# Side-chain requirements of a minibinder against an archaeal HIT family protein

The surface covered by the binder, on a HIT family protein from Archaea, consisted mostly of loops and a short helical stretch, with nonpolar side chains flanked by charged ones. All structures and binding outcomes described here came from computation, and none was measured.

Target sequence: MKDTCVFCKIARGEIPAKIVYENSKIIAFLDINPRNEGHTLVIPKAHYQSLLDMPEEILSELLIVAKELCEKMKNKLQAKGFNLVINIGKVAGQEVPHFHLHIIPRYPDDGEVIKFGEIKQKNLEEVYHKLCE

Starting sequence of the 93-residue minibinder: QRRLRPEDWTPAQRRRRARERRRQLRGQGELAREIMAEEAASGEGASDDQRSHYRYLYRMYQNLLEQNAEEMTEEERREAEDMMELIQAHLQQ

Computed backbone of the complex, before any changes:
Amino acid sequence: MKDTCVFCKIARGEIPAKIVYENSKIIAFLDINPRNEGHTLVIPKAHYQSLLDMPEEILSELLIVAKELCEKMKNKLQAKGFNLVINIGKVAGQEVPHFHLHIIPRYPDDGEVIKFGEIKQKNLEEVYHKLCE
Amino acid sequence: QRRLRPEDWTPAQRRRRARERRRQLRGQGELAREIMAEEAASGEGASDDQRSHYRYLYRMYQNLLEQNAEEMTEEERREAEDMMELIQAHLQQ
């Protein structure tokens, strides 16, 4: 646990949050700036800065919790779809340096909740060689 | 369940909300001051991680003020606004 991390303080109960799931390793709570009704953050209680620092065991459990929450939101909020988003690094929009997975419930006619940029034309062959060689 | 307005809350609901609000102000204030002390001890200004936390805390105070506008005492509102101003000053260094 890290003393100067807001998500660590939430996990320890030192800062209140609207908790929707909790076990010994994982806690989930409503985002304070929701992109859609039910927008939830799922985090490890232990401090890992990003996905790249997560032990596989905890990451696997966290994704299972996310699946359960999606099923709950389908039933309780009448959500018809979900965007699961993990931002890795400041460049990708990671705001808090403590791993968190976004669950963003989706509803018919809810507009453009997730916005993609322009399609970029790239040399697929060049990228392929970089990744596979 | 429909969203209740402040005049619709029971005395017990009002007390619970007040307790939660005071706990939140205390926890957020403690965190903000801890980060500021850590920043001062380093002598290097706020790190990227510290700046991220300052921005998140600022939004937490904004949310607190917005969600509790009708219930907050003058003292509570001033405490939140003063901390937001202080956080902003640290972000501008």
């Amino acid at each position: 646990m890290k003393d100067t991390c807001v998500f660590c303080k939430i996990a320890r109960g030192e800062i209140p949050a609207k908790i929707v799931y909790e076990n010994s390793k994982i806690i989930a709570f409503l985002d304070i700036n929701p992109r859609n009704e039910g927008h939830t953050l799922v985090i490890p209680k232990a401090h890992y800065q990003s996905l790249l620092d997560m032990p596989e065991e905890i990451l696997s459990e966290l994704l299972i919790v996310a699946k359960e929450l999606c099923e709950k939101m389908k039933n309780k909020l009448q959500a018809k779809g979900f965007n699961l988003v993990i931002n890795i690094g400041k460049v990708a929009g990671q705001e808090v340096p403590h791993f968190h997975l976004h669950i963003i419930p989706r509803y018919p006619d809810d507009g453009e909740v997730i916005k993609f940029g322009e399609i970029k034309q790239k040399n697929l062959e060049e990228v392929y060689h970089k990744l596979c060689e | 369940q429909r969203r209740l307005r402040p005049e619709d809350w029971t005395p017990a609901q009002r007390r619970r909300r007040a307790r939660e609000r005071r706990r939140q102000l205390r926890g957020q204030g403690e965190l903000a001051r801890e980060i500021m002390a850590e920043e001062a001890a380093s002598g290097e200004g706020a790190s990227d991680d510290q700046r991220s936390h300052y921005r998140y805390l600022y939004r937490m105070y904004q949310n607190l003020l917005e969600q509790n506008a009708e219930e907050m005492t003058e003292e509570e509102r001033r405490e939140a606004e003063d901390m937001m101003e202080l956080i902003q000053a640290h972000l501008q260094q």

On the binder's first helix, Arg23 and Gln24 lay against target Pro16, while Leu31, Ile35 and Glu38 gathered around target Thr4. On the second, His53 and Tyr56 met target Val6 and its neighbours. Each variant was compared with the reference, the best design up to that point.

## Contacts around target Thr4 and Val6

The L31M variant was predicted to be an impaired binder. Leucine had rested against target Thr4, Val6, Lys9 and Ile15, whereas methionine exchanged Ile15 for Cys5. The branched side chain may have fitted this patch better than the longer, more flexible one.

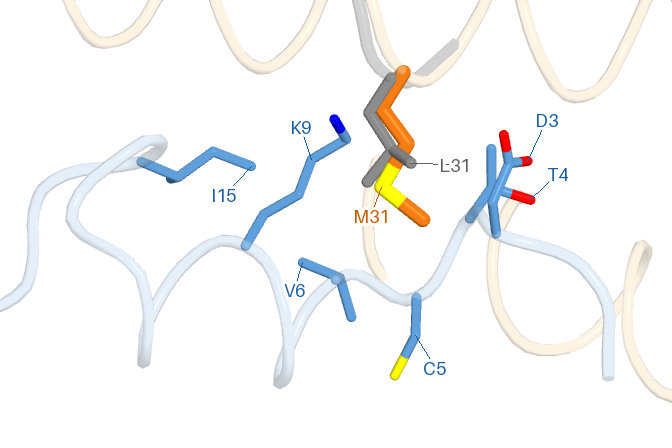
L31M beside target Thr4, Val6, Lys9 and Ile15, with the old side chain gray, the new one orange and target residues blue. Each close-up shows one of several predicted models, with close polar atoms joined by dashes; the text counts only contacts that most of the models share.

Modelled in complex with the target, the H53N variant was seemingly a stronger binder and became the reference. Histidine had touched target Cys5, Val6 and Pro97 and hydrogen-bonded to the Val6 backbone. Asparagine gave up the packing but bonded to the backbones of both Thr4 and Val6. The fit of its compact amide probably outweighed the losses, which included contact between binder Met60 and target Val6.

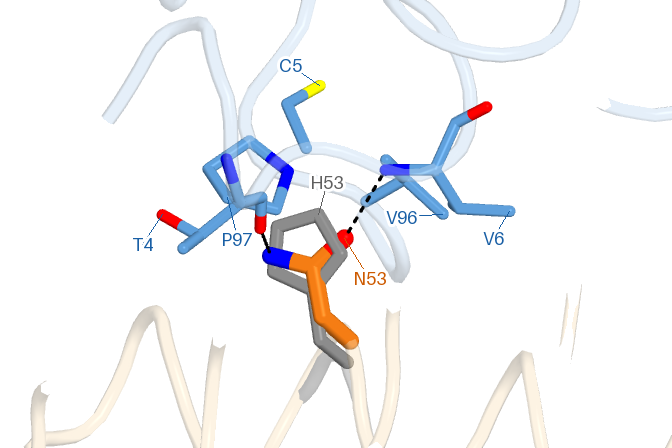
H53N with target Thr4, Cys5, Val6 and Pro97.

## The flanks near target Lys90 and Ile15

The binder with E38N, D48Q and S52N was a weaker predicted hit than the reference. Asn38 lost the hydrogen bond to target Thr4, and Gln48 met target Lys90 without the former salt bridge. Asn52 kept serine's bond to the target Glu95 backbone and added packing. Removing the two carboxylates was a plausible cause, although neither replacement was tested alone.

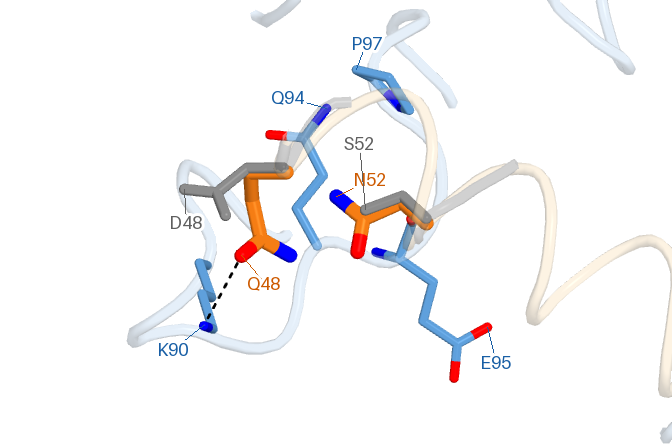
S52N and D48Q with target Lys90, Gln94, Glu95 and Pro97.

For Q28W, the computed verdict was impaired binding. Tryptophan lay against target Ile15, as glutamine had. Elsewhere, binder Met60 regained target Val6 and binder Asn63 bonded to target Asn33, so the contacts did not explain the decline.

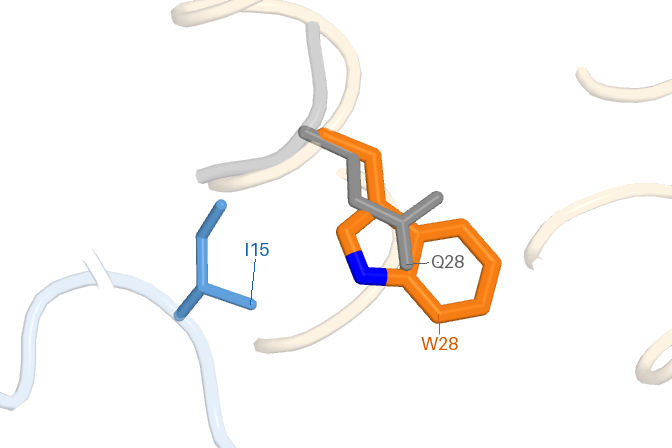
Q28W beside target Ile15.

## The central patch beneath both helices

The variant combining I35T, N53Q and M72I seemed a weaker binder when modelled. The smaller Thr35 lost isoleucine's contact with target Thr4. Gln53 preserved both backbone bonds and also touched target Cys5, while position 72 made no lasting contact in either form. Binder Asn63 lost a bond to the target Ile32 backbone. Reduced packing at position 35 was one possible explanation.

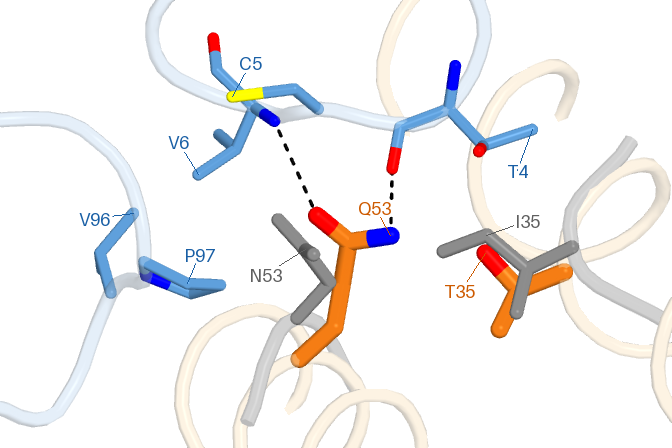
N53Q and I35T with target Thr4, Cys5 and Val6.

With G27D, S52A and Y56L, the binder was a far weaker predicted hit and could not be placed reliably on the target. Previously, Gly27 had grazed target Glu14 and Ile15, Ser52 had bonded to target Glu95, and Tyr56 had covered target Val6, Phe7, Ile32 and Val96. Losing the aromatic ring or bringing an acid near Glu14 could each have contributed.

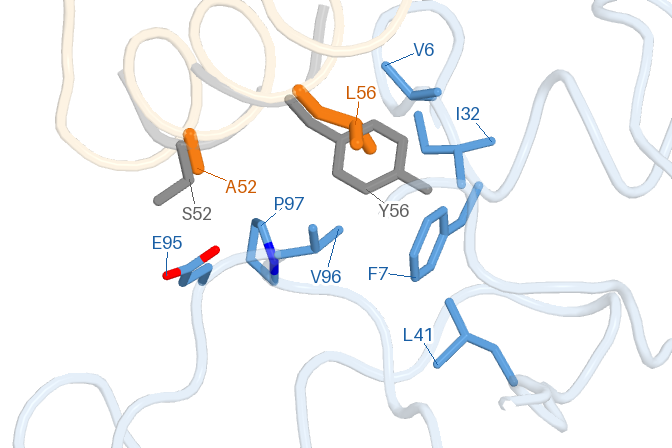
Y56L and S52A with target Val6, Phe7, Ile32, Glu95 and Val96.

N53L alone greatly impaired predicted binding. Leucine resembles asparagine in size, but its side chain cannot form hydrogen bonds, and the two backbone bonds gave way to packing against target Thr4, Val6 and Lys9. The binder shifted, separating its Arg23 from target Gly13 and Pro16 and its Leu31 from Thr4. This suggested that polar bonding at position 53 held the helices in register.

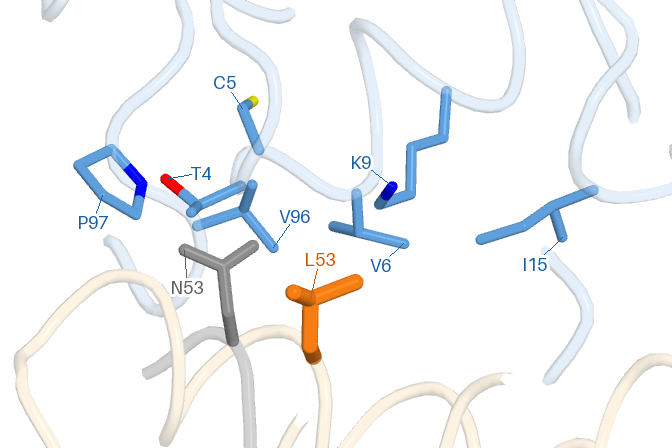
N53L with target Thr4, Val6 and Lys9.

The modelled variant carrying Q24R, S52M and N53F appeared to bind far more weakly. Phe53 lost the backbone bonds and lay against target Lys9 and Ile15 in a displaced complex. Met52 traded its hydrogen bond for packing against target Glu95 and Val96. Arg24 retained target Pro16 and took over the bond from binder Arg23 to the target Gly13 backbone. The result resembled that of N53L, but could not be assigned to one replacement.

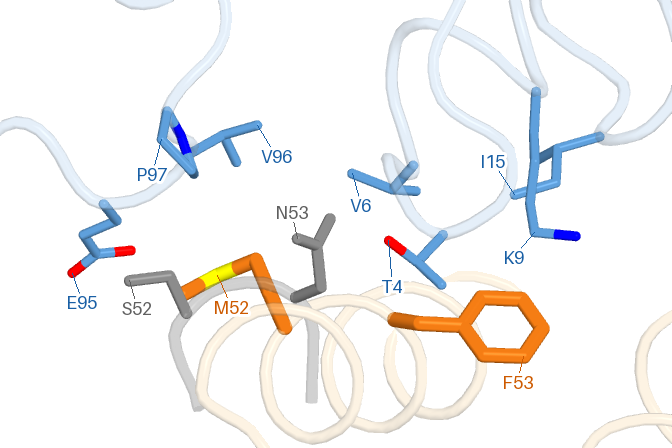
N53F and S52M with target Lys9, Ile15, Glu95 and Val96.

The binder with L31D, D48W and S52H was computed to be a far weaker hit than the reference, with no dependable placement. The original residues had supplied nonpolar packing around target Val6, a salt bridge to target Lys90 and a bond to target Glu95, respectively. Burying aspartate's charge in place of leucine was probably costly, though all three interactions were at stake.

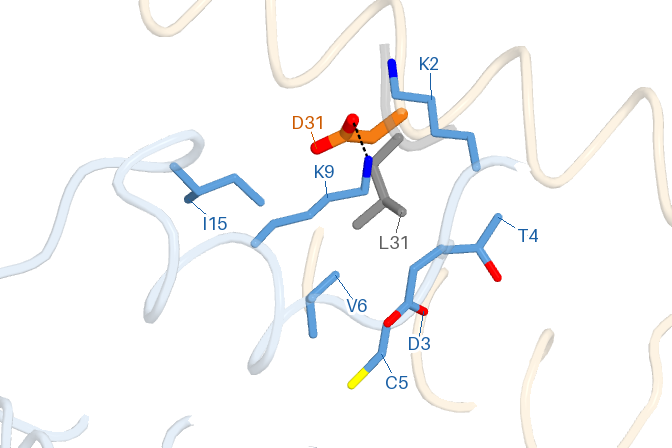
L31D with target Thr4, Val6, Lys9 and Ile15.

The predicted verdict on L31A, N53H and R59M was severe impairment, and the bound arrangement was uncertain. Alanine removed most of the side chain that had spanned target Thr4 to Ile15, and methionine could not reproduce arginine's salt bridge to target Glu95. Histidine had supported a defined interface in the starting design, so its return seemed unlikely to explain the whole loss.

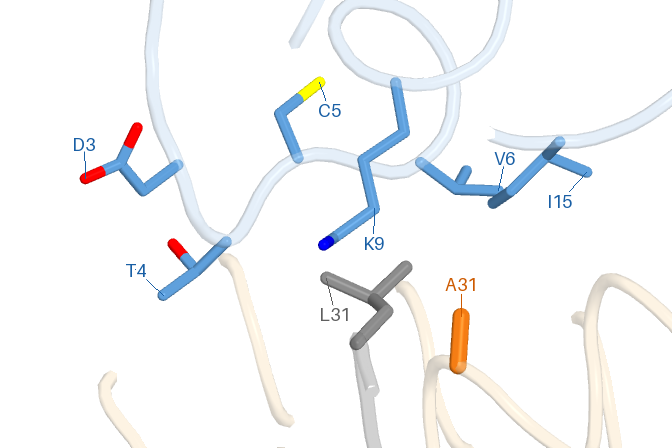
L31A with target Thr4, Cys5, Val6 and Ile15.

Modelled with the target, the I35Q variant was seemingly a much weaker binder. Isoleucine had leaned on target Thr4, whereas glutamine found no stable partner. The binder slid, its Leu31 leaving Thr4 and its Arg21 approaching the like-charged target Lys18. As Thr35 had also lost contact, a sizeable nonpolar side chain appeared to suit this position.

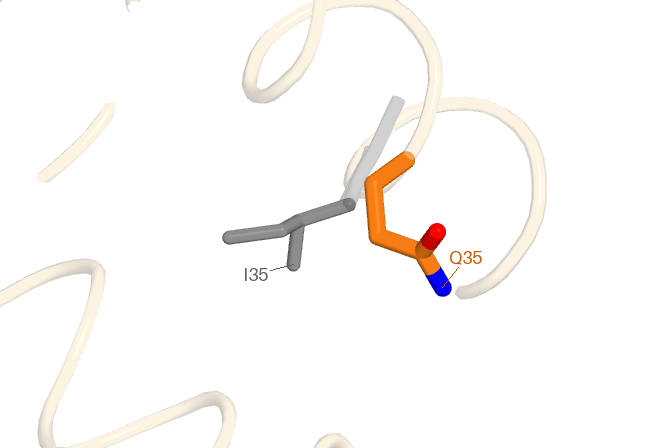
I35Q, with the old binder superimposed on the new pose.

The combination of L31W, E34H and D48E gave a far weaker predicted hit, with no trustworthy orientation. Tryptophan may have been too bulky for leucine's place beside target Val6, and histidine lacked the negative charge that had paired with target Lys9. Glutamate lengthened the side chain that had bridged to target Lys90, but preserved its charge.

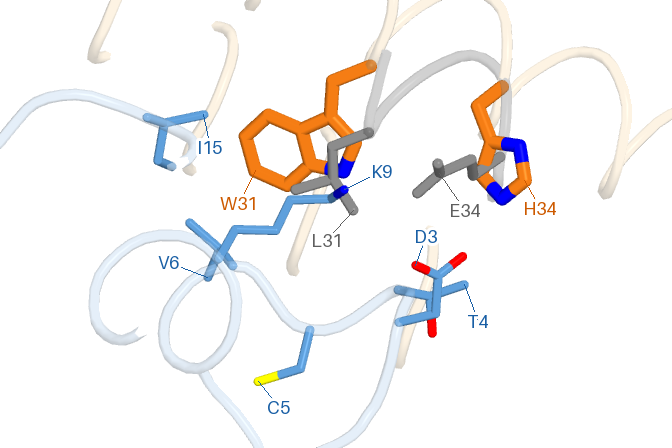
L31W and E34H with target Thr4, Val6 and Lys9.

The E34D, D49V and Y56N variant was predicted to be greatly impaired, and no reliable complex emerged. These replacements shortened the acid facing target Lys9, altered the residue against target Pro97 and removed the ring covering target Val6, Phe7, Ile32 and Val96. Both variants lacking Tyr56 thus fared very poorly, although neither isolated its contribution.

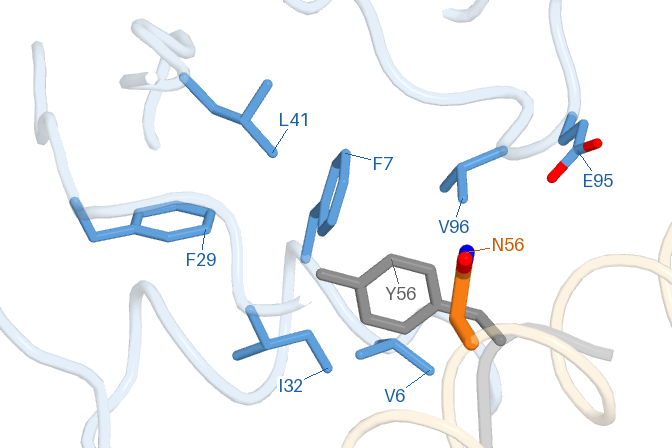
Y56N with target Val6, Phe7, Ile32 and Val96.

## The target Glu95 loop and the polar rim

With G27A, S52Q and N53F, modelled binding seemed far weaker, and the binder's position was unresolved. Larger residues were introduced where Gly27 had skimmed target Glu14 and Ile15 and where Ser52 had bonded to target Glu95. Phenylalanine also removed the amide bonded to target Thr4 and Val6, a likely contributor given N53L.

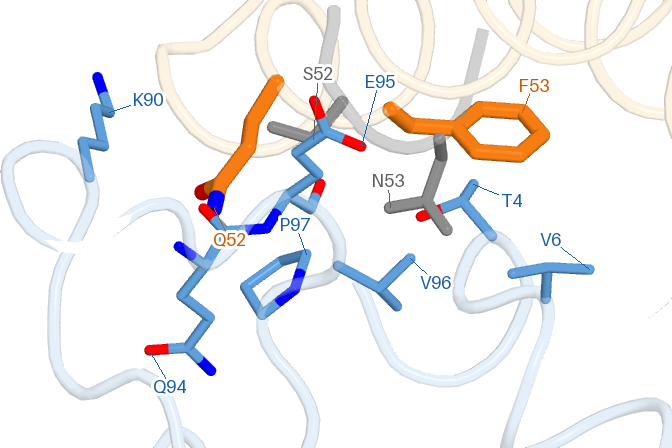
S52Q and N53F with target Thr4, Val6, Glu95 and Pro97.

The binder with A12G, Q24M and S52G was a stronger predicted hit than the reference, and all three replacements were carried forward. Position 12 had no steady partner before or after, and Met24 lay against target Pro16 as glutamine had. Gly52 surrendered the backbone bond to target Glu95 and only brushed that loop, while binder Arg55 gained packing against Glu95. Methionine may have better suited the nonpolar proline ring, or glycine may have made room for the loop, but these effects were not separated.

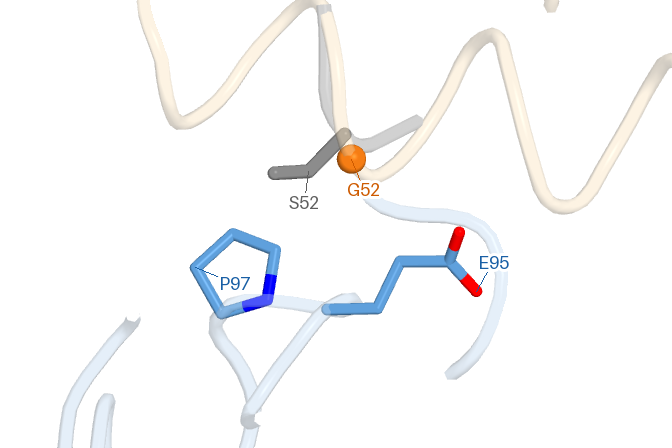
S52G with target Glu95 and Pro97.

For E34Y, E38L and R59L, the computed verdict was an impaired binder. Tyr34 exchanged the salt bridge to target Lys9 for contact with target Asp3 and Thr4. Leu38 lost the hydrogen bond to Thr4, and Leu59 lost the bridge to target Glu95, scarcely reaching target Ile32 and Asn33. Binder Leu31 also left target Ile15. The new packing apparently did not compensate for the polar pairings.

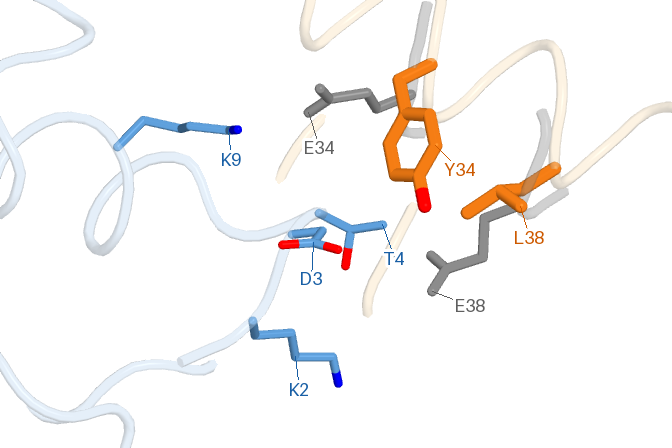
E34Y and E38L with target Asp3, Thr4 and Lys9.

## The interface as a whole

The best design carried A12G, Q24M, S52G and H53N. It was predicted to bind better than the starting design, with a confidently modelled interface.

Final sequence: QRRLRPEDWTPGQRRRRARERRRMLRGQGELAREIMAEEAASGEGASDDQRGNYRYLYRMYQNLLEQNAEEMTEEERREAEDMMELIQAHLQQ

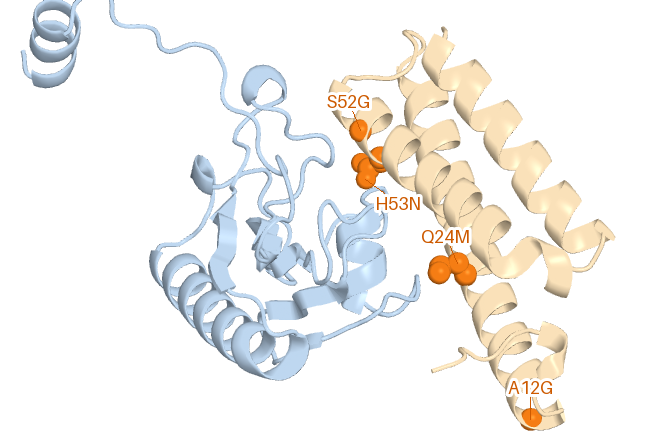
The final complex, with the target pale blue, the binder pale orange and side chains differing from the start as orange spheres.

The predictions favored a compact amide at binder position 53, bonded to the backbone of target Thr4 and Val6, with branched nonpolar residues at binder positions 31 and 35. Single replacements supported these preferences. Combined replacements pointed less directly to an aromatic residue at 56, methionine at 24 and glycine at 52.

Around this centre, the favored design retained complementary polar partners: binder Glu20, Glu34 and Asp48 for target Lys18, Lys9 and Lys90, binder Arg59 for target Glu95, and binder Glu38 for target Thr4. The predictions disfavored nonpolar residues at binder position 53, polar ones at 35 and every tested departure from Leu31, as well as combinations that removed Tyr56 or the charges of the rim.